The binder covered a patch of a probable phosphoglycerate mutase from Desulfonatronum, made up of a strand near the C-terminus, the loop following it, and a neighbouring stretch of helix and loop. Every structure and effect reported here came from computational prediction rather than measurement.

Target sequence: MTQRTYFSLMRHAPTDWNKEKRIQGQIQTGIAPESRQTCLRWGEVLLEHQARWGEPGPMTRIVSSDLDRAVQTANLVNRALKLPLDKDAGLREQDWGQWSGRRIRDLRAEEGEEVRKQEALGWKFAPPGGESRVDVRGRAWRSLQRLAGEHPGEHILIVTHLGVLKCVMYSLLKMRFLPEEGDPLLPNAVHGLVLVGGENSSPSVENSRQCEYAMNGNERDGFNGRYRLQILALNQDVLGG

Starting minibinder, 65 residues: MILKLPAEIDYKGYEFYLFPSSLKGKPYIIIVYRRKDKDLTSFKKVPDSEVKDEEDLIKILEKLI

Predicted complex (target, then binder):
């Protein structure tokens, strides 16, 4: 029997560094004080949305990045949802290395040529001393695969970071991660995914198979055989305006 | 006929990927598309209300080509 595990991916609530356009990477920052009320509202909205949920059904679990801003978001959202909550380091933001803590404007003014060279690399973009986007994609995929194995058939809310959302979603959309492509993701949207285990036998799964090929490049076949991650919904603006 | 999403459509040398979406609480369809021989992806958001049948969909896809 083919297993289907569902994920709803969302970004953590804004931090002061987000407002300053400052690169956080894996530096520990907390959500901005005013974001606490935003998170509580998000929890209520997600709970109300579940009442009208068809497929994939109600959320059954929350897993967040273990960085403070994601944990804080998840805890506050969970005030309404009251679900089991776990942390996963594989869902951390890209490590921005030596560029961490820099304002984007200052970085571009001071190291603009190197930034542009890196952006032109697409998936191989890697801040000095940091991770590449390929690295982020790989560890995020492994986290989702592990969660599907541990929680088969569940609907898991994932609270993570913009870089991780981009790496997962762009790979499924077959994007090259180049500046010319733009960004199809809304800032505070929820994205629905399904991870299908074993052999693919569904026509609707076959219709989405092209979106899975980038994820297969870094995966290892485990005890369950080949997995495919597919987009069910993109930019679900359920958290409000 | 009711469109079932997500969908993938090959049309006039283009790949179109259609996903359920929303914007400010209103249902939308997001269309992610590219020419099969090109490297770059484009996007278009269309209110769900504008796509009632396949004829509406084809008219929208034609405008994107």
């Amino acid at each position: 029997m083919t297993q289907r595990t569902y994920f709803s991916l969302m970004r953590h609530a804004p931090t002061d560094w987000n407002k300053e356009k400052r690169i956080q990477g894996q530096i520990q920052t907390g959500i901005a004080p005013e974001s606490r009320q935003t998170c509580l509202r998000w929890g209520e909205v997600l709970l109300e949305h579940q009442a009208r949920w068809g497929e994939p059904g109600p959320m059954t679990r929350i897993v967040s990045s273990d960085l403070d801003r994601a944990v804080q978001t998840a805890n506050l959202v969970n005030r309404a949802l009251k679900l089991p909550l776990d942390k996963d380091a594989g869902l951390r933001e890209q490590d921005w290395g030596q560029w961490s803590g820099r304002r984007i404007r200052d970085l571009r003014a001071e190291e603009g040529e190197e930034v542009r060279k890196q952006e032109a690399l697409g998936w191989k973009f890697a801040p000095p001393g940091g991770e590449s986007r390929v690295d982020v994609r790989g560890r995020a995929w492994r986290s989702l695969q592990r969660l599907a194995g541990e929680h088969p058939g569940e609907h898991i809310l994932i609270v993570t970071h913009l870089g991780v959302l981009k790496c997962v979603m762009y790979s499924l959309l077959k994007m090259r991660f180049l500046p010319e492509e733009g960004d199809p993701l809304l800032p505070n949207a929820v994205h629905g995914l399904v991870l299908v285990g074993g052999e693919n036998s569904s026509p609707s799964v076959e219709n989405s198979r092209q979106c899975e090929y980038a994820m297969n490049g870094n995966e290892r076949d485990g005890f369950n055989g080949r997995y495919r991650l597919q987009i069910l919904a993109l930019n679900q603006d359920v958290l409000g305006g | 006929m009711i469109l079932k999403l997500p969908a993938e459509i090959d049309y006039k040398g283009y790949e179109f990927y259609l996903f359920p979406s929303s914007l400010k609480g209103k249902p939308y369809i997001i269309i992610v598309y590219r020419r099969k021989d090109k490297d770059l992806t484009s996007f278009k958001k269309v209110p769900d209300s504008e796509v009632k049948d396949e004829e509406d969909l084809i008219k929208i896809l034609e405008k994107l080509i």

Each mutant was built on the current lead, initially the starting design, and compared with it. All substitutions were in the binder.

The first mutant carried p.Glu8Ser, in strand 1, where the glutamate had grazed the target's Ser208 and Gln210. Against the target, this form was predicted to perform worse than the current lead and was dropped. Ser8 rested against target Arg209, a peripheral change that did not clearly explain the loss.

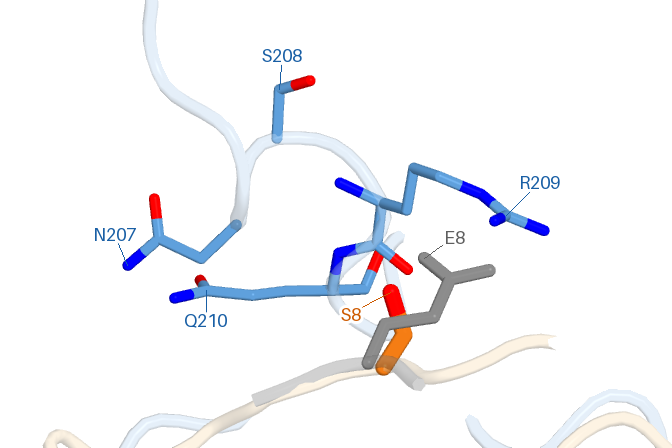
The p.Glu8Ser site near target Ser208, Arg209 and Gln210, with the old side chain gray, the new one orange and target residues blue. The close-ups each come from a single predicted structure, whose polar contacts are dashed; the description keeps to bonds found in a majority of the models.

In strand 2, p.Ser21Phe replaced a serine hydrogen-bonded to the backbone of target Leu234 and Asn235. The modelled hold on the target loosened greatly. Phe21 lay against target Leu186 and Asn235, but the flanking Pro20 and Ser22 lost backbone hydrogen bonds to the target. The ring, which lacks a hydroxyl, probably disrupted close pairing of the chains.

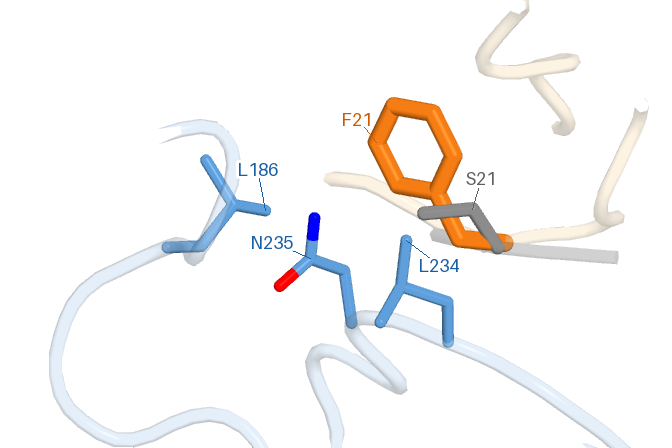
The p.Ser21Phe site with target Leu186, Leu234 and Asn235.

Next, p.Ser22Tyr was combined with p.Phe43Leu. Ser22, in strand 2, had hydrogen-bonded to the backbone of target Asn235 and Asp237, while Phe43, in strand 4, had rested on target Pro184. The binder appeared, in the prediction, to bind far less tightly. Tyr22 paired with the target's Leu234 instead and touched Gln236, while Leu43 met Met175 and Pro184. The altered pairing may have mattered, but neither substitution could be blamed alone.

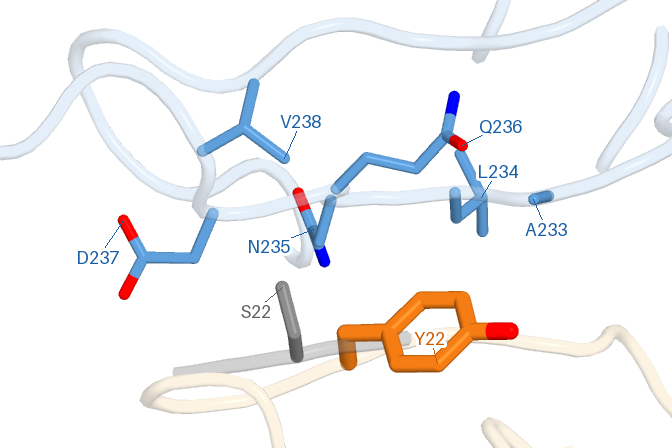
The p.Ser22Tyr site with target Leu234 through Val238.

The loop substitution p.Asp39Asn neutralized a residue that had formed a salt bridge with target Arg176. This form was predicted to perform on a par with the current lead, which was retained. Asn39 still lay against the arginine, suggesting that the charge pair contributed little, as is common near solvent.

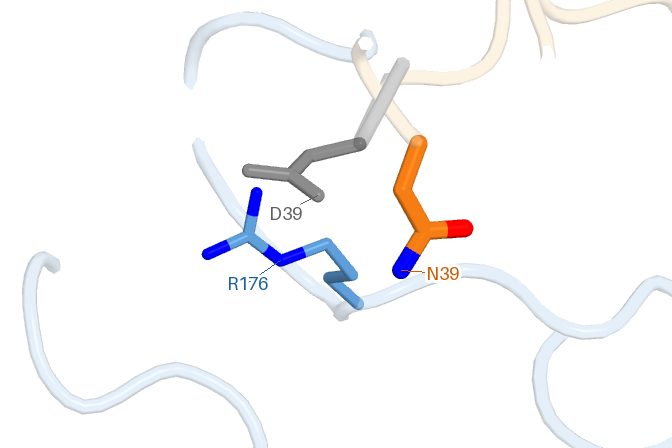
The p.Asp39Asn site with target Arg176.

Another mutant joined p.Ser22Arg, at the serine bonded to target Asn235 and Asp237, with p.Ser42Ile, at a strand 4 position without steady target contact. The computed hold loosened greatly. Arg22 made backbone hydrogen bonds with the target's Asn235, Gln236 and Asp237, and Ile42 stayed off the interface. These contacts did not explain the decline.

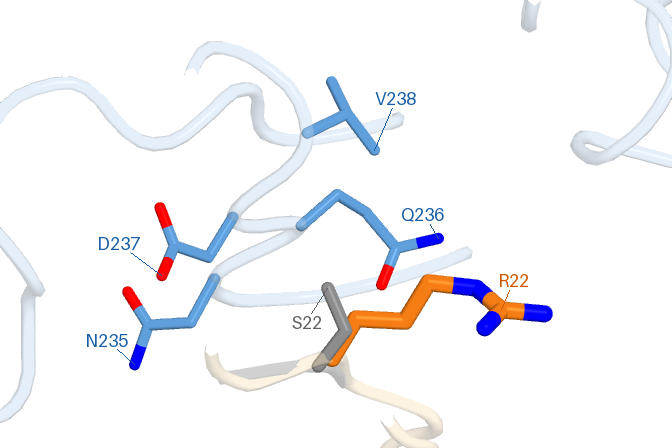
The p.Ser22Arg site with target Asn235 through Val238.

The pair p.Pro6Gln and p.Ser22Gln changed that serine again, along with a loop proline that had leaned on target Leu232. The binder was predicted to bind far less tightly. Gln6 only brushed target Gln230 and Ile231, while Gln22 paired with Leu234 and touched Gln236. The binder's Phe19 and Pro20 lost nonpolar contacts, so the strand may have seated differently, through either substitution or both.

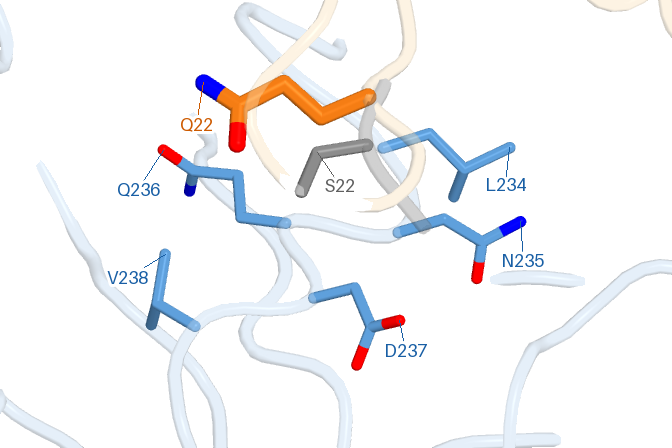
The p.Ser22Gln site with target Leu234 through Val238.

A single substitution, p.Pro6Glu, then put a charge in place of the proline on target Leu232. Its predicted performance was far worse than the current lead's. The binder shifted, Glu6 met target Gln230, and Phe19 and Pro20 lost the same contacts as in the preceding mutant. The rigid, nonpolar proline had probably helped position the binder.

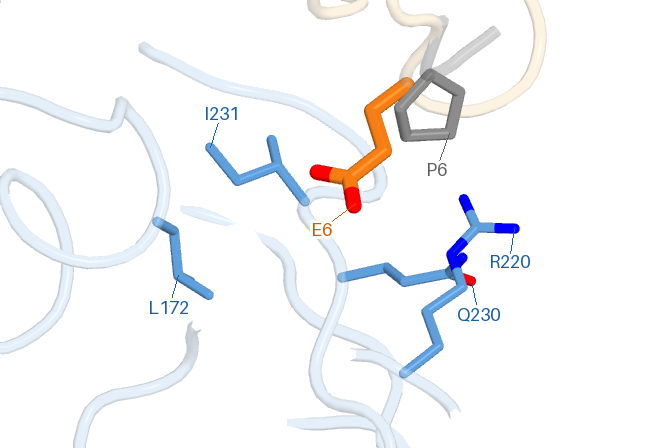
The p.Pro6Glu site with target Leu172, Arg220, Gln230 and Ile231, the old binder laid onto the new pose.

With p.Glu8Asn and p.Ser21Arg, a mutant altered both the glutamate near target Ser208 and Gln210 and the serine bonded to Leu234 and Asn235. The expected hold weakened sharply. The binder could not be placed reliably, so no contacts could be read. Crowding at position 21 was plausible but was not isolated.

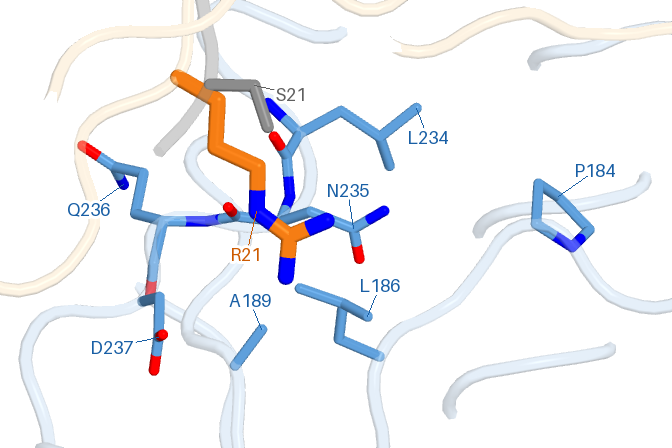
The p.Ser21Arg variant laid onto the earlier design's pose, with target residues including Leu186, Leu234 and Asn235.

In the loop after strand 2, p.Gly25Ser added a side chain to a residue that had just reached target Asp237. The binder was predicted to bind far less tightly, and its placement was again uncertain. Glycine permits backbone angles that serine disfavors, and this loop may have needed them.

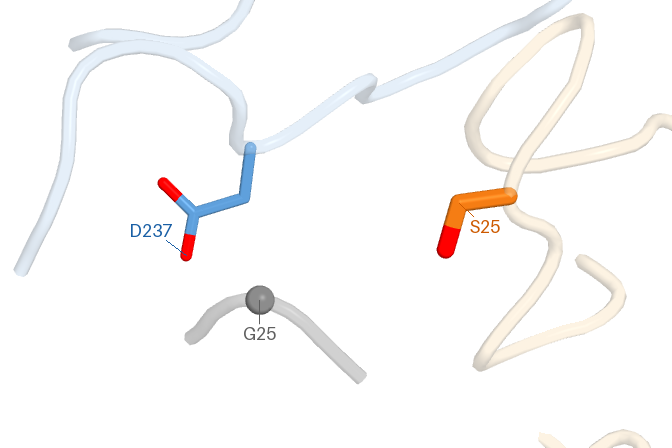
The p.Gly25Ser variant laid onto the earlier design's pose, with target Asp237.

The substitution p.Lys38Asp reversed the charge of a loop residue with no lasting target contact. This form was predicted to perform better and became the current lead. Asp38 also stayed clear of the target, and binder Leu40 lost contact with target Glu180. The contacts left the gain unexplained, though an effect on loop shape or electrostatics was possible.

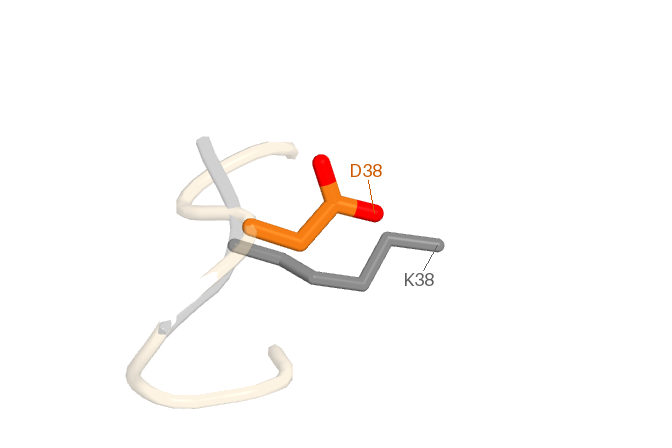
The p.Lys38Asp site, with no target residue close enough to be drawn.

In strand 4, p.Lys45Arg replaced a lysine that had skimmed target Leu186. The modelled hold tightened, and the substitution joined p.Lys38Asp in the current lead. Arg45 lay against Leu186 and hydrogen-bonded to the backbone of target Pro184, while binder Gly25 gained a backbone bond with target Asp237. Arginine's longer reach and broad donor group probably suited this site.

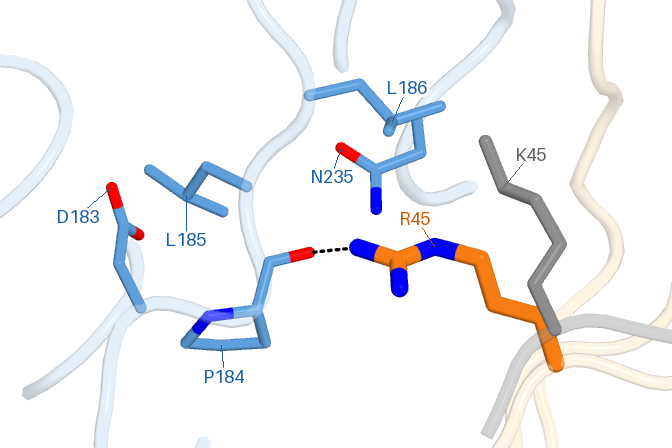
The p.Lys45Arg site with target Asp183 through Leu186 and Asn235.

Strand 3 received p.Ile30Thr and p.Val32Ile, at residues that had contacted target Leu234 and Leu173, respectively. The binder appeared to bind more tightly in the model, and both were carried forward. Thr30 kept Leu234 and hydrogen-bonded to target Asn235, whose backbone bond with binder Ser21 was lost. The larger Ile32 reached target Leu173, Pro184 and Leu234. Polar pairing and fuller hydrophobic packing could each have helped, but they were not tested separately.

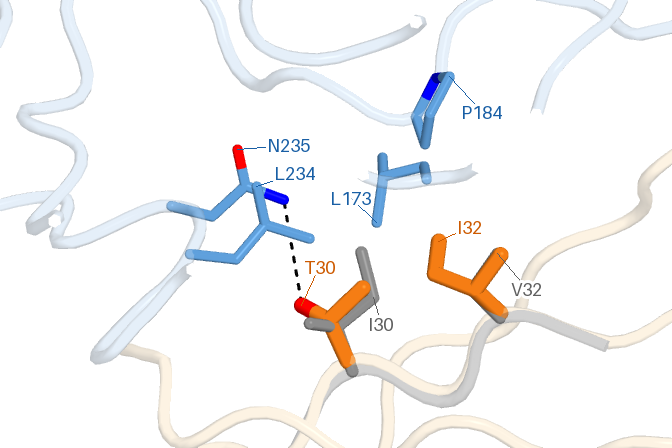
The p.Val32Ile and p.Ile30Thr sites with target Leu173, Pro184, Leu234 and Asn235.

The substitution p.Lys24Glu reversed the charge of a loop residue whose backbone had bonded to target Asp237. Predicted performance matched that of the current lead, which stayed. Glu24 kept the bond, consistent with a contact largely indifferent to the side chain.

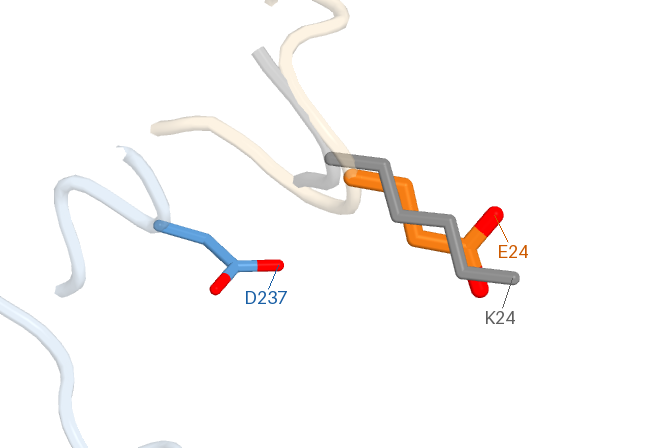
The p.Lys24Glu site with target Asp237.

With p.Phe43Met, a flexible chain replaced the ring that now lay over target Asp183 and Pro184. The computed hold loosened, and the mutant was set aside. Met43 kept only Pro184, and binder Ser21 lost its bond to target Leu234. A flat ring probably covered this part of the target better.

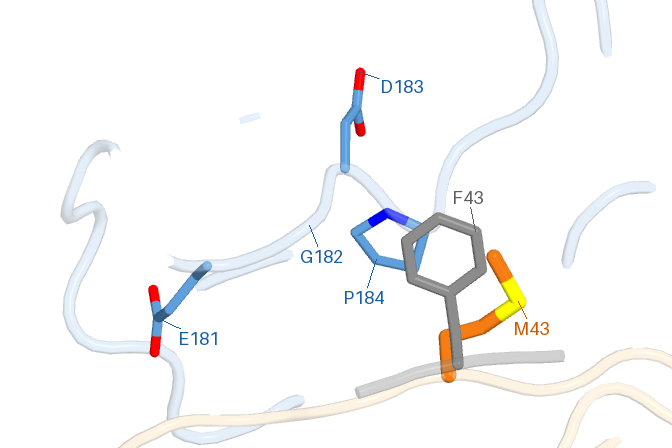
The p.Phe43Met site with target Glu181 through Pro184.

One mutant combined p.Ala7Arg, at a strand 1 residue without steady target contact, and p.Asp39Gly, at the partner of target Arg176. The binder was predicted to bind about as tightly, and neither substitution was kept. Arg7 made no steady contact, and Gly39 only grazed target Arg176 and Glu181. The salt bridge again seemed dispensable.

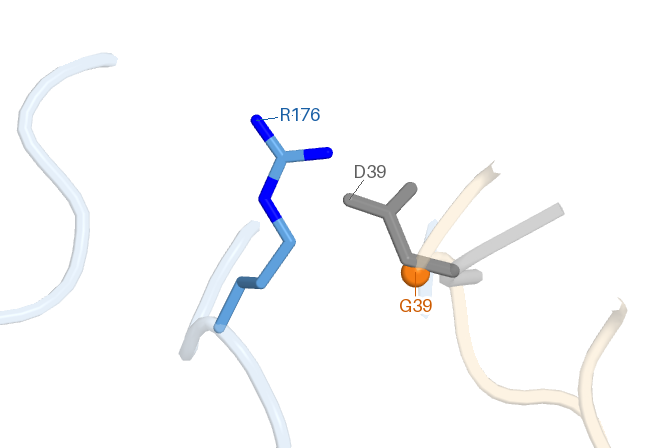
The p.Asp39Gly site with target Arg176.

The substitutions p.Ser21Asp and p.Phe43Thr changed the serine bonded to target Leu234 and the ring over Asp183 and Pro184. This form was predicted to perform far worse than the current lead. Asp21 touched target Asn235 without bonding to Leu234, Thr43 kept only Pro184, and binder Gly25 and Arg45 lost hydrogen bonds to the target. Losing the serine hydroxyl, the ring or both could have been responsible.

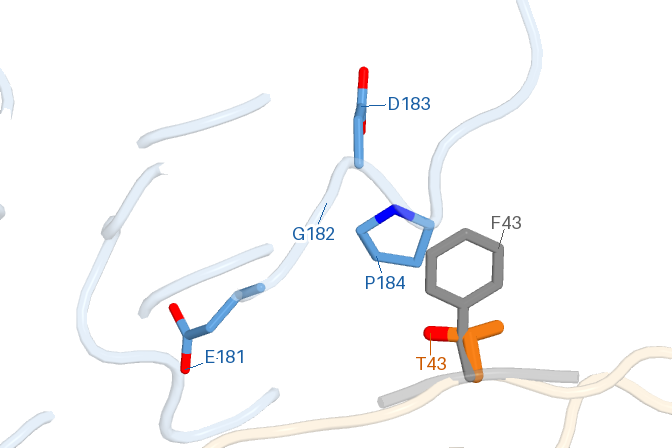
The p.Phe43Thr site with target Glu181 through Pro184.

On its own, p.Ser22Phe replaced the serine bonded to the backbone of target Asn235 and Asp237. The modelled hold was essentially unchanged, and the current lead stood. Phe22 paired with both residues and lay against target Gln236 and Val238, while binder Lys24 and Gly25 lost their bonds to Asp237. Gains and losses may have cancelled. Bulk was therefore tolerable here, and the earlier declines may have reflected the particular side chains, their partner substitutions or the older background.

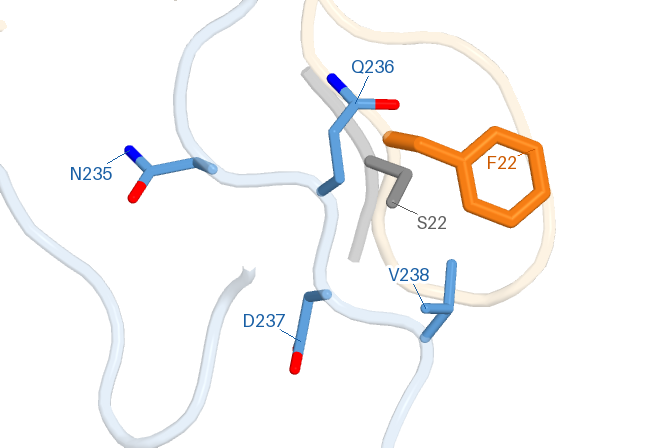
The p.Ser22Phe site with target Asn235 through Val238.

The substitution p.Phe43His exchanged the ring over target Asp183 and Pro184 for a smaller, polar one. The binder was expected to bind about as tightly, and the substitution was not adopted. His43 contacted target Gly182 and Pro184, and binder Thr41 gained a hydrogen bond to target Glu181. Alongside the methionine result, this suggested that ring shape mattered more than hydrophobicity.

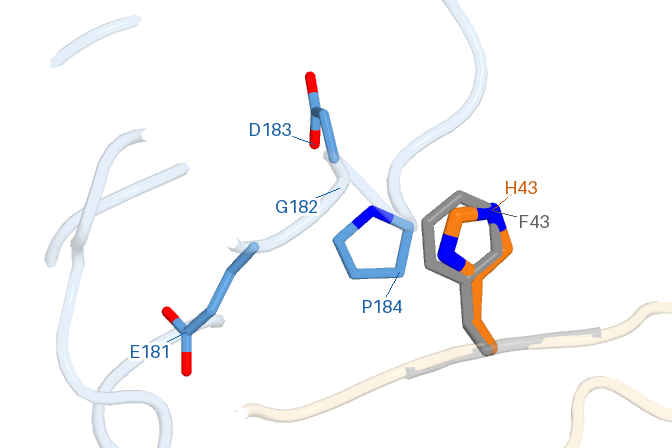
The p.Phe43His site with target Glu181 through Pro184.

The best design carried p.Ile30Thr, p.Val32Ile, p.Lys38Asp and p.Lys45Arg. It was predicted to bind far better than the starting design, with a confidently modelled interface.

Final sequence: MILKLPAEIDYKGYEFYLFPSSLKGKPYITIIYRRKDDDLTSFKRVPDSEVKDEEDLIKILEKLI

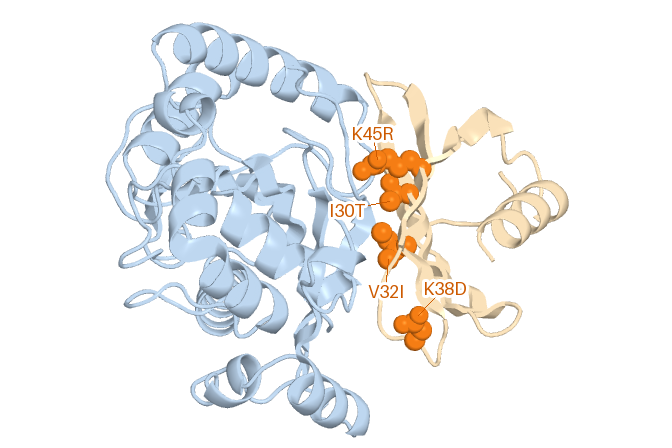
The final complex, with the target pale blue, the binder pale orange and side chains that differ from the start as orange spheres.

Overall, the predictions favored a binder whose residues 20 to 25 ran along the backbone of target Leu234 through Asp237, with a small hydroxyl side chain at 21 and glycine at 25. Nonpolar Pro6, Phe19 and Ile32 covered the target's Leu232, Ile231, Leu234 and Leu173, with Thr30, tested only together with Ile32, offering a hydroxyl to Asn235. Around target Pro184 and Leu186, the predictions favored an aromatic ring at binder position 43 and arginine at 45. Aspartate was preferred to lysine at 38 for unclear reasons, whereas charge at 24 and 39 mattered little. The changes to avoid were bulk at 21, serine at 8 or 25, glutamate at 6 and a flexible chain in place of the ring at 43. Position 22 called for caution, since it accepted phenylalanine but no replacement improved predicted binding.